# Edits to a minibinder against a YdhG-like protein

The target was a YdhG-like domain-containing protein from Alphaproteobacteria.

Target sequence: MTKINNHDAYIAAAPEQFRAMLGRLRAQLSRALPDAKEVMKYNMPGFQIEDTIIAGYAAFSRQCGLYVDPGAIASHADEIASLKLKATKTGVTFSVSNPITDELVEKLAISSRSKKGF

Starting binder sequence: SLSEERVKELLNELLEDPDKAEEVAAKLNILLEDMIEFMMVISPVRSFLKREGVKGRVVKYAETEGGFVVVIEYTTKDGKRERFTVEVELSQQ

Predicted complex (target, then binder):
């Protein structure tokens, strides 16, 4: 079976219910990180500047995740909680029923870039 | 429940080949999102080991109240043993 090797293929293989949301997330990450390139790391789509992953995303069976620098999560913890989203040390999970907003995606991506020294 | 030795074996496979994250998560019976969190947390450790030209090994695994702890050991070029302790919280709370 062919390994998923780009963001288009990853999204096409994701559960149908998440595909539009992932496409929107990818577009917003691209806009927020114009100097990043799309990569696949650990079978997960990501946005990389030089040798550093700034942001990555994933689809799971019941939810999706956006992964950024832990400092970006910590700096936005109150906003994430006010939006009723769940955070981990390195990420935020969301679903069709409780989606992440374009505004929060932009804030997290820009913060992650800064925390990683860019 | 898997033995500690089997868990360490799987985690060492993952440390050597991060593309095994989904396979290892299934064998450990943990959610893929928790394994991804682990991979993101150990990324700086893997980068450090690569930069130093040394190999790391998982030498301890322990379950905690809300997740697990992994100890990764390496030997410096001058023969000293050093460790990283990594804690991961499981997403199902």
């Amino acid at each position: 079976m062919t390994k998923i090797n780009n963001h288009d293929a990853y999204i096409a293989a994701a559960p149908e219910q998440f595909r539009a949301m992932l496409g929107r997330l990818r577009a917003q990450l691209s806009r927020a990180l114009p100097d990043a390139k799309e990569v696949m790391k650990y079978n997960m789509p990501g946005f990389q500047i030089e040798d550093t992953i700034i942001a990555g995303y994933a689809a799971f069976s019941r939810q999706c995740g956006l992964y950024v620098d832990p400092g970006a999560i910590a700096s936005h913890a109150d906003e994430i909680a006010s939006l009723k989203l769940k955070a981990t040390k390195t990420g935020v999970t969301f679903s069709v029923s409780n989606p992440i907003t374009d505004e929060l995606v932009e804030k997290l991506a820009i913060s992650s870039r800064s925390k990683k020294g860019f | 429940s898997l033995s500690e030795e089997r868990v360490k074996e799987l985690l060492n496979e993952l440390l050597e080949d991060p593309d095994k994250a989904e396979e290892v998560a299934a064998k450990l019976n943990i959610l893929l999102e928790d394994m991804i969190e682990f991979m993101m947390v150990i990324s700086p450790v893997r980068s450090f080991l690569k930069r130093e030209g040394v190999k790391g090994r998982v030498v301890k695994y322990a379950e905690t109240e809300g997740g697990f702890v992994v100890v990764i050991e390496y030997t410096t070029k001058d023969g000293k043993r050093e460790r990283f302790t990594v804690e991961v919280e499981l997403s199902q709370q």

All structures and binding outcomes described here were computed, and none was measured.

## Helix 3 and the target's loops

The p.Ser43Glu design was predicted to bind more avidly than the starting binder, and became the reference, the best design so far and the basis for the next edit. In the binder's helix 3, Ser43 had only grazed target Tyr42, whereas the longer glutamate reached it with a hydrogen bond. Binder Ala21 also settled against target Tyr42, and hydrogen bonds appeared from binder Glu22 to target Asn43 and from binder Glu37 to the backbone of target Lys89. The benefit may therefore have extended beyond the edited residue.

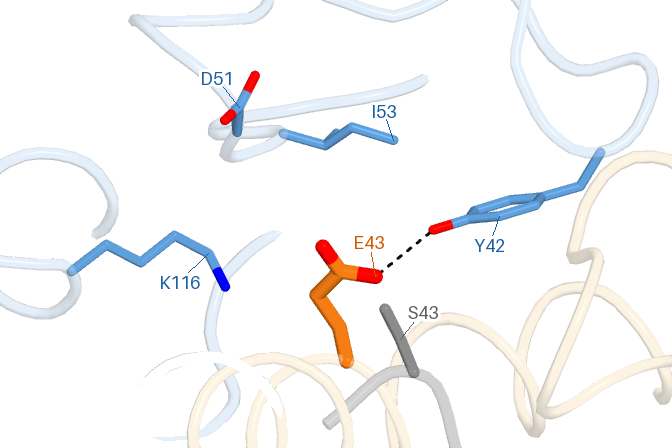
The p.Ser43Glu edit, with the old side chain in gray, the new one in orange, and target Tyr42, Asp51 and Ile53 in blue. Each close-up shows one of several predicted models, with close polar atoms joined by dashes; the description keeps to bonds found in a majority of the models.

After p.Glu37Asp, also in helix 3, the predicted affinity was much higher, and this design became the reference. Glutamate had hydrogen-bonded to target Thr88 and to the backbone of target Lys89 and Thr90. Aspartate gave up the Lys89 bond, added one to the Thr90 side chain, and shifted its packing from Thr90 to Thr88. A carboxylate on a shorter stem probably fitted the threonine hydroxyls better, enough to outweigh losing the contacts just gained by binder Ala21 and Glu22.

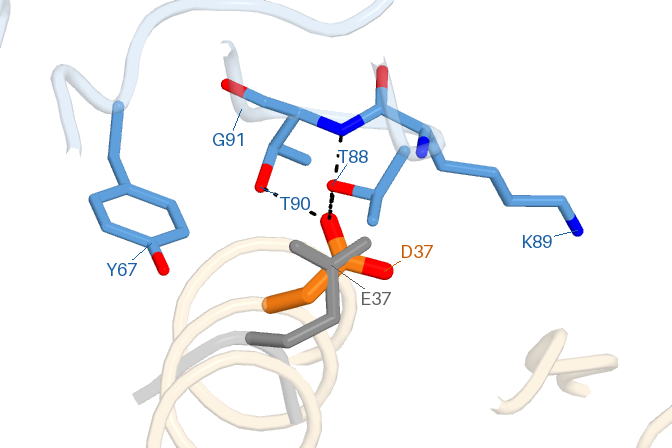
The p.Glu37Asp edit beside target Thr88, Lys89 and Thr90.

Our model estimated that p.Asp37Tyr greatly diminished binding, so the edit was discarded. The variant could not be placed reliably on the target, leaving its contacts unknown. A bulky aromatic ring presumably could not reproduce aspartate's close hydrogen bonding to target Thr88 and Thr90.

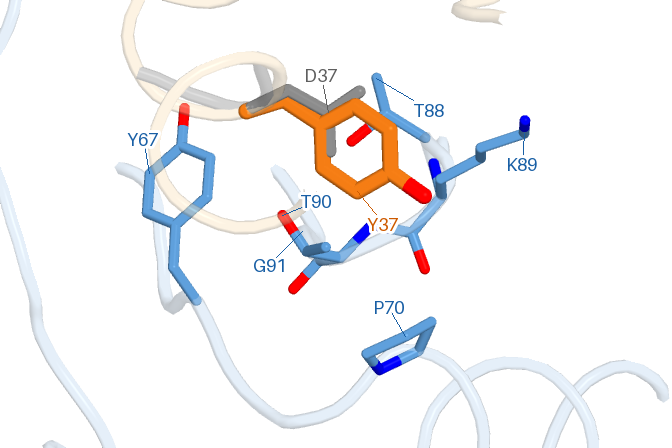
The p.Asp37Tyr variant laid onto the reference pose, near target Tyr67, Pro70, Thr88 and Thr90.

The p.Val41Leu design seemed, in the prediction, to bind more strongly than the reference, and replaced it. Valine in helix 3 had rested against target Lys89, while leucine touched both Lys89 and Thr90. Even polar residues offer nonpolar surface, such as lysine's methylene groups and threonine's methyl, and the longer leucine probably covered more of it.

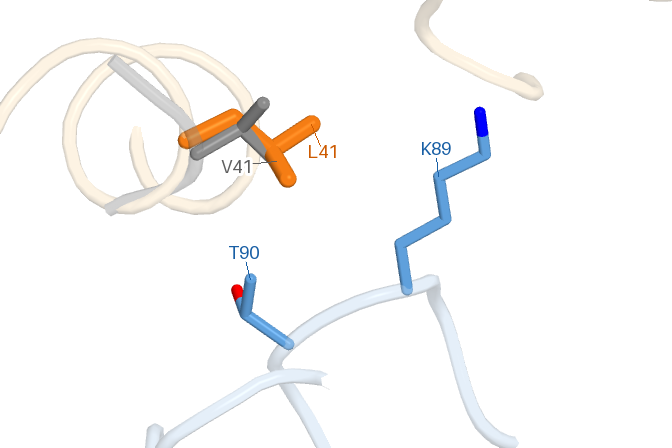
The p.Val41Leu edit beside target Lys89 and Thr90.

The p.Leu32Phe edit left a weaker predicted binder and was not kept. Both side chains at this helix 3 position lay against target Phe60, so the ring found no new partner. Binder Asp19 gained a hydrogen bond to the backbone of target Tyr42 and binder Asp37 touched target Thr90, but binder Glu43 lost its bond to Tyr42. The larger ring may have nudged the helix out of its preferred position.

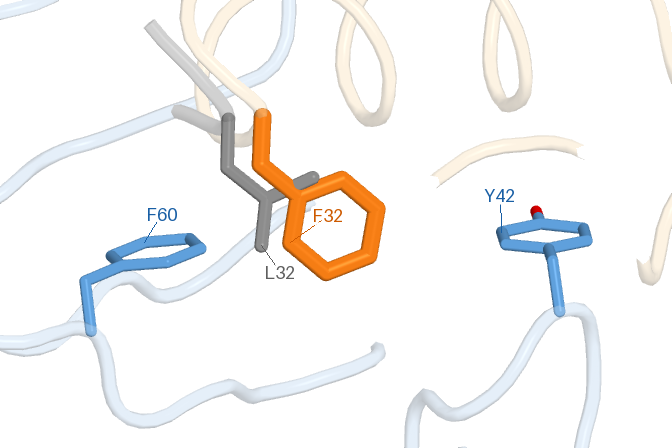
The p.Leu32Phe edit with target Tyr42 and Phe60.

## Charged positions on helix 3 and strand 3

With p.Arg46Leu, predicted binding held steady, and the reference was unchanged. Neither residue at this helix 3 position made a lasting contact with the target, which probably explained the tolerance. New packing between binder Glu43 and target Ile53 brought no evident advantage.

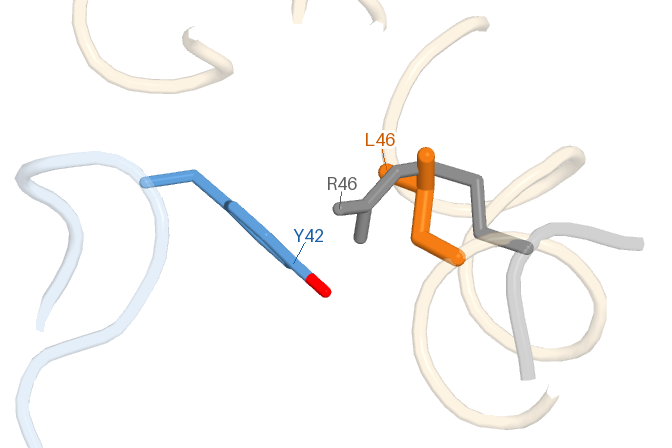
The p.Arg46Leu edit with target Tyr42.

The p.Glu33Ser design was expected to bind far less avidly than the reference and was set aside. From helix 3, glutamate had touched target Phe60 and Gln63, hydrogen-bonded to Gln63, and used its own backbone to bond to target Tyr67. Serine preserved the Phe60 and Tyr67 contacts but was apparently too short to reach Gln63. Added packing of binder Asp37 against target Thr90 did not compensate.

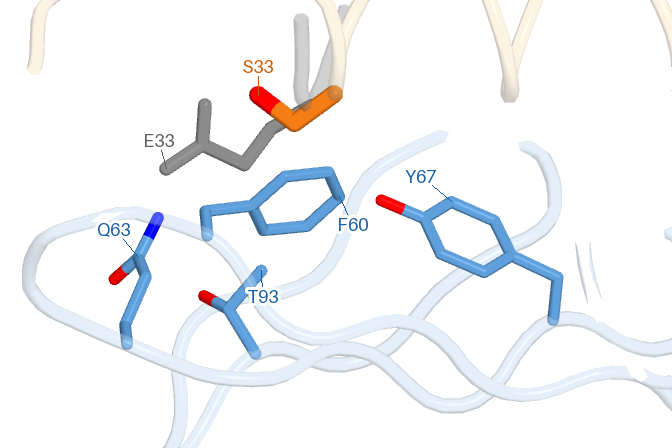
The p.Glu33Ser edit among target Phe60, Gln63 and Tyr67.

After p.Asp37Glu, which restored the starting residue, the computed affinity was much lower, so aspartate stayed. Glutamate again bonded to the backbone of target Lys89 in place of the Thr90 side chain. Although binder Ala21 regained target Tyr42, binder Leu32 lost target Phe60, and binder Glu33 lost its backbone bond to target Tyr67. Since the charge was unchanged, side-chain length was the likely cause.

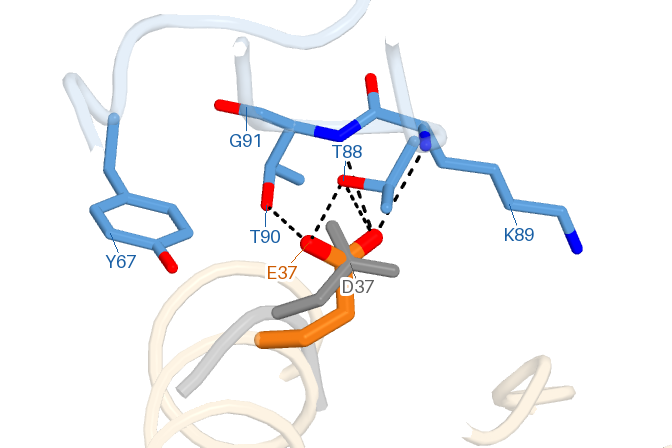
The p.Asp37Glu edit beside target Thr88, Lys89 and Thr90.

Our model estimated that p.Glu87Arg, in the binder's strand 3, made little difference to binding, and it was not retained. Both residues hydrogen-bonded to target Lys89 through their own backbone, an interaction that can survive a reversal of side-chain charge. Binder Gln92 gained a backbone bond to target Lys86 without clear benefit.

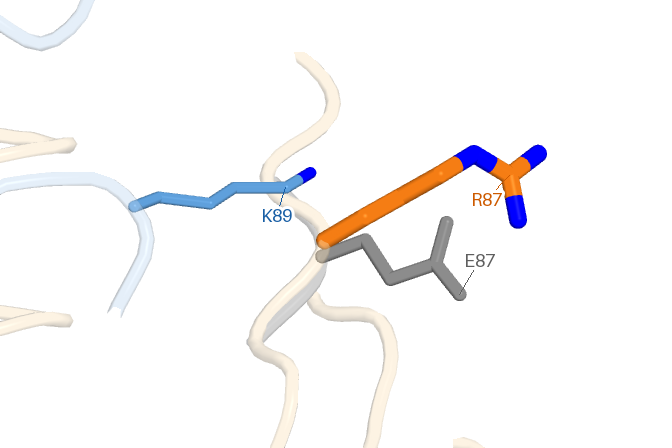
The p.Glu87Arg edit beside target Lys89.

As modelled, the p.Glu33Lys design seemed to bind less strongly than the reference, which stood. Like serine, lysine kept the contact with target Phe60 and the backbone bond to target Tyr67 but lost target Gln63, so length alone was evidently insufficient. Binder Ala21 gained packing against target Tyr42, which may have made the setback smaller than serine's.

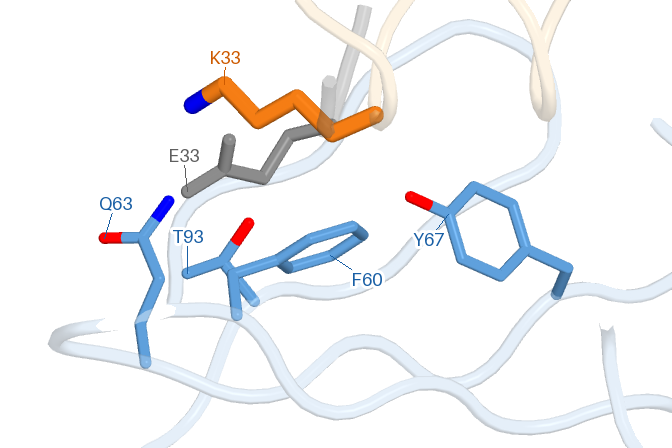
The p.Glu33Lys edit among target Phe60, Gln63 and Tyr67.

## The target's aromatic residues and the binder's tail

The p.Met39His edit left a much weaker predicted binder and was dropped. Methionine in helix 3 had lain against target Tyr42, but the histidine variant yielded no trustworthy arrangement of the complex. A flexible, nonpolar chain can mold itself to an aromatic face, which the rigid, more polar histidine perhaps could not do here.

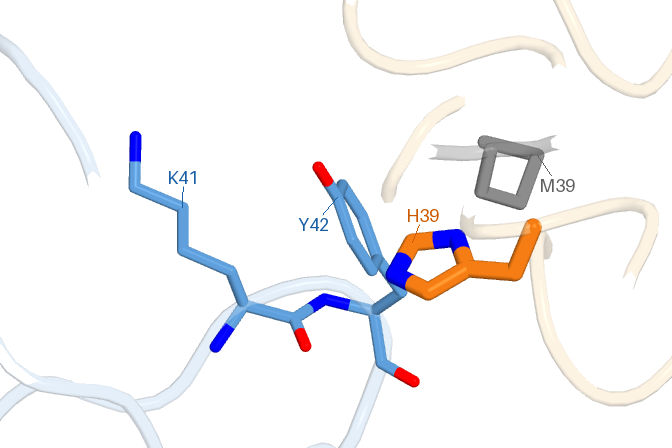
The p.Met39His variant laid onto the reference pose, near target Lys41 and Tyr42.

With p.Glu43Asp, computed binding stayed about level, and the reference kept glutamate. Aspartate preserved both the hydrogen bond and the packing with target Tyr42 and added a salt bridge to target Lys41. Binder Asp19 also gained a backbone bond to target Asn43, and binder Met40 reached target Met44. Either acid seemed adequate here, and additional contacts did not guarantee a better design.

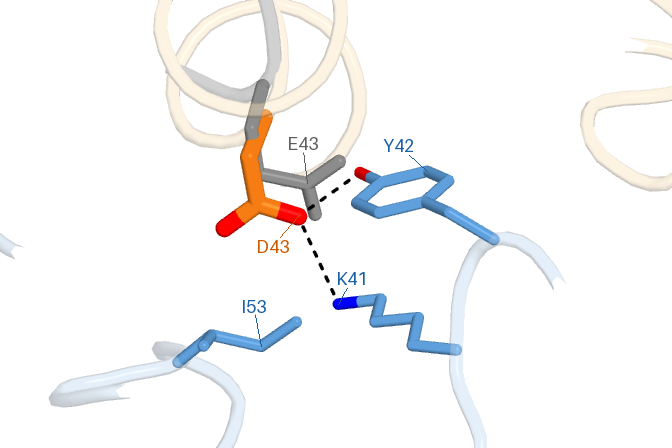
The p.Glu43Asp edit with target Lys41, Tyr42 and Ile53.

The p.Glu33Thr design was predicted to bind far less avidly than the reference and was rejected. Threonine still touched target Phe60 and hydrogen-bonded to target Tyr67, though no longer through its backbone, and binder Asp37 gained packing against target Thr90. As with serine and lysine, contact with target Gln63 vanished, suggesting that this partner accounted for much of glutamate's advantage.

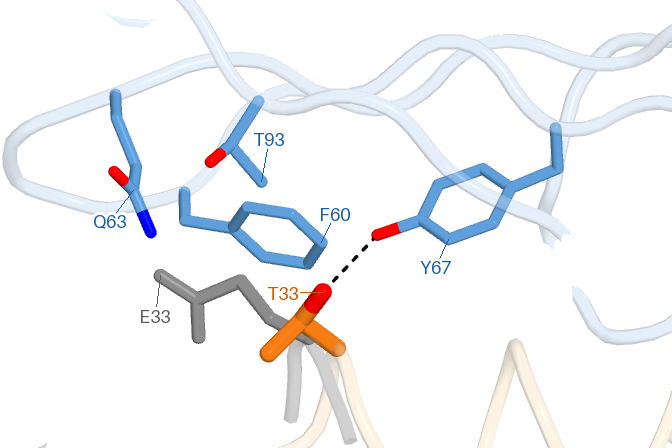
The p.Glu33Thr edit among target Phe60, Gln63 and Tyr67.

After p.Gln93Met, the modelled affinity was lower, so glutamine was retained. Neither residue at the binder's C-terminal tip engaged the target consistently, and the contacts did not explain the result.

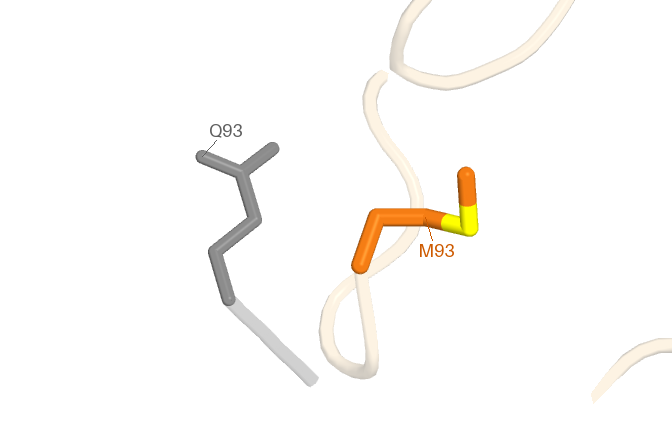
The p.Gln93Met edit, with no target residue near enough to be drawn.

Our model estimated that p.Met40Val sharply reduced binding, and the reference stood. Methionine had stretched from helix 3 to both target Tyr67 and Thr90, whereas valine reached only Thr90. Binder Glu33 also lost its backbone bond to Tyr67 and binder Leu41 lost target Lys89, although binder Asp37 gained packing against Thr90. The short, branched side chain probably left a gap in the middle of the interface.

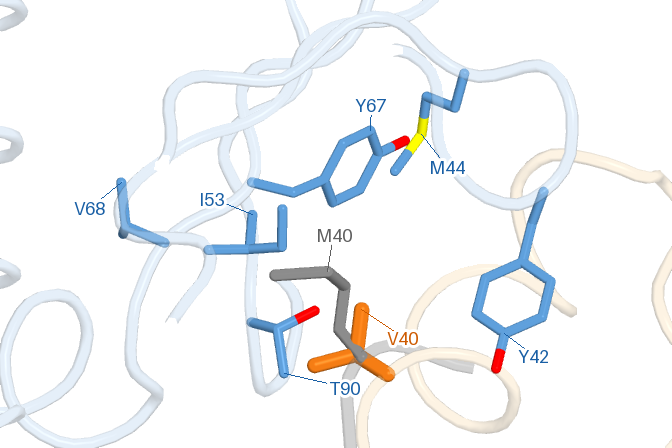
The p.Met40Val edit among target Met44, Ile53, Tyr67, Val68 and Thr90.

In the prediction, the p.Ile36Ala design seemed to bind about as strongly as the reference, and it was not carried forward. Isoleucine in helix 3 had contacted target Met44, Phe60 and Tyr67, of which alanine kept only Tyr67. Binder Glu87 also lost its backbone bond to target Lys89. Binder Met40, however, picked up target Met44, so a flexible neighbor may have partly made up for the missing bulk.

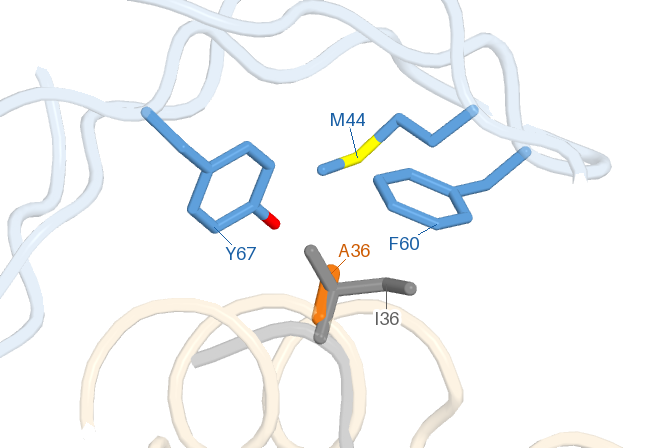
The p.Ile36Ala edit with target Met44, Phe60 and Tyr67.

Together, p.Leu32Val and p.Ser91Trp left a much weaker predicted binder, and neither was kept. Valine, like leucine, touched target Phe60. In the binder's tail, Ser91 had scarcely met target Thr88, while tryptophan spread across target Gln63, Lys86, Thr88 and Thr93. Binder Asp37 also gained packing against target Thr90. The indole may have crowded polar partners of helix 3, or valine may have suited a helix poorly, but the two effects could not be separated.

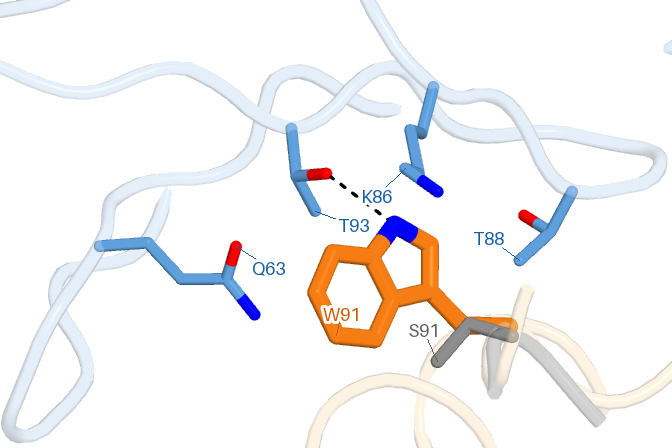
The p.Ser91Trp edit among target Gln63, Lys86, Thr88 and Thr93.

## The target loops around Tyr42, Asp51 and Thr90

With p.Ala21Ile and p.Ser47Asn together, predicted binding improved, and both edits entered the reference. Neither old residue had held a persistent target contact in the previous reference. Isoleucine in helix 2 now laid its larger nonpolar surface against target Tyr42, while asparagine in helix 3 touched target Asp51 and hydrogen-bonded to its backbone, a natural role for an amide. Binder Asp19 gained a backbone bond to target Asn43, and binder Glu43 packed against target Ile53 and bonded to its backbone. Either edit, or both, could have supplied the benefit.

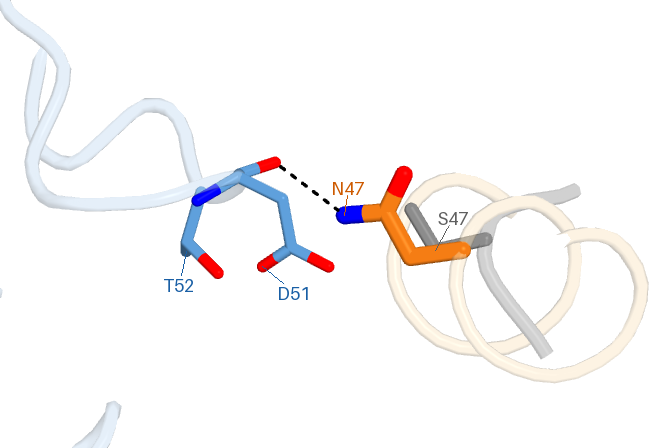
The p.Ser47Asn edit beside target Asp51 and Thr52.

The p.Asp37Leu design was expected to bind far less avidly than the new reference and was discarded. As with tyrosine, no dependable placement on the target emerged. Leucine branches much as aspartate does, but its side chain cannot form hydrogen bonds, which suggested that target Thr88 and Thr90 needed a polar partner as well as a compact one.

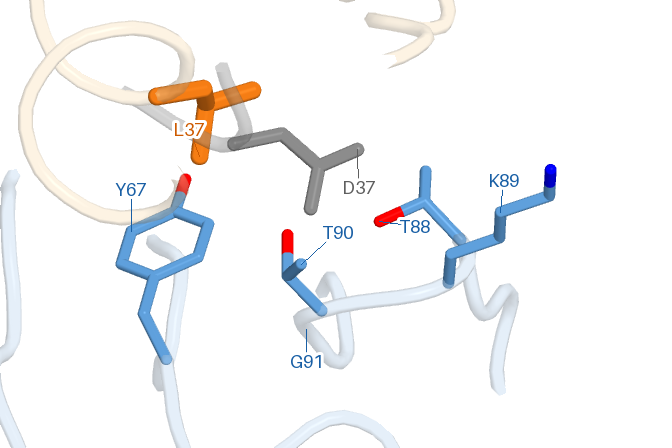
The p.Asp37Leu variant laid onto the reference pose, near target Thr88, Lys89 and Thr90.

## The whole interface

The best design combined p.Ala21Ile, p.Glu37Asp, p.Val41Leu, p.Ser43Glu and p.Ser47Asn. It was predicted to bind far better than the starting binder, and its interface was modelled with confidence.

Best binder sequence: SLSEERVKELLNELLEDPDKIEEVAAKLNILLEDMIDFMMLIEPVRNFLKREGVKGRVVKYAETEGGFVVVIEYTTKDGKRERFTVEVELSQQ

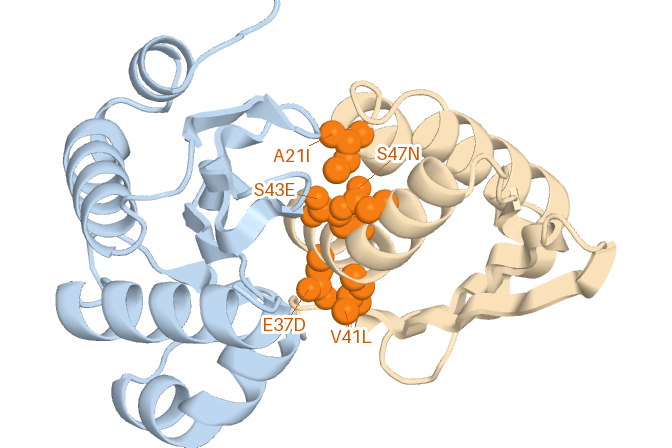
The whole final complex, with the target in pale blue, the binder in pale orange, and side chains that differ from the start as orange spheres.

The predictions favored an interface carried by the binder's helix 3. Its polar anchors were a short carboxylate, Asp37, facing target Thr88 and Thr90, and a longer one, Glu33, reaching target Gln63. Around these, the predictions preferred flexible nonpolar side chains on the binder: Met39 against target Tyr42, Met40 across target Ile53, Tyr67, Val68 and Thr90, Leu41 against target Pro70, Lys89 and Thr90, and Leu32 against target Phe60. They also favored either acid at binder position 43, near target Lys41 and Tyr42, and the binder pair Ile21 and Asn47, which was tested only as a pair.

Binder positions 36, 46 and 87 each tolerated the one replacement tried. The choices to avoid in the binder, according to the predictions, were a longer, aromatic or nonpolar residue at 37, a residue at 33 that lost target Gln63, histidine at 39, valine at 40, and Val32 combined with Trp91. Phenylalanine at 32 and methionine at 93 carried smaller but clear predicted penalties.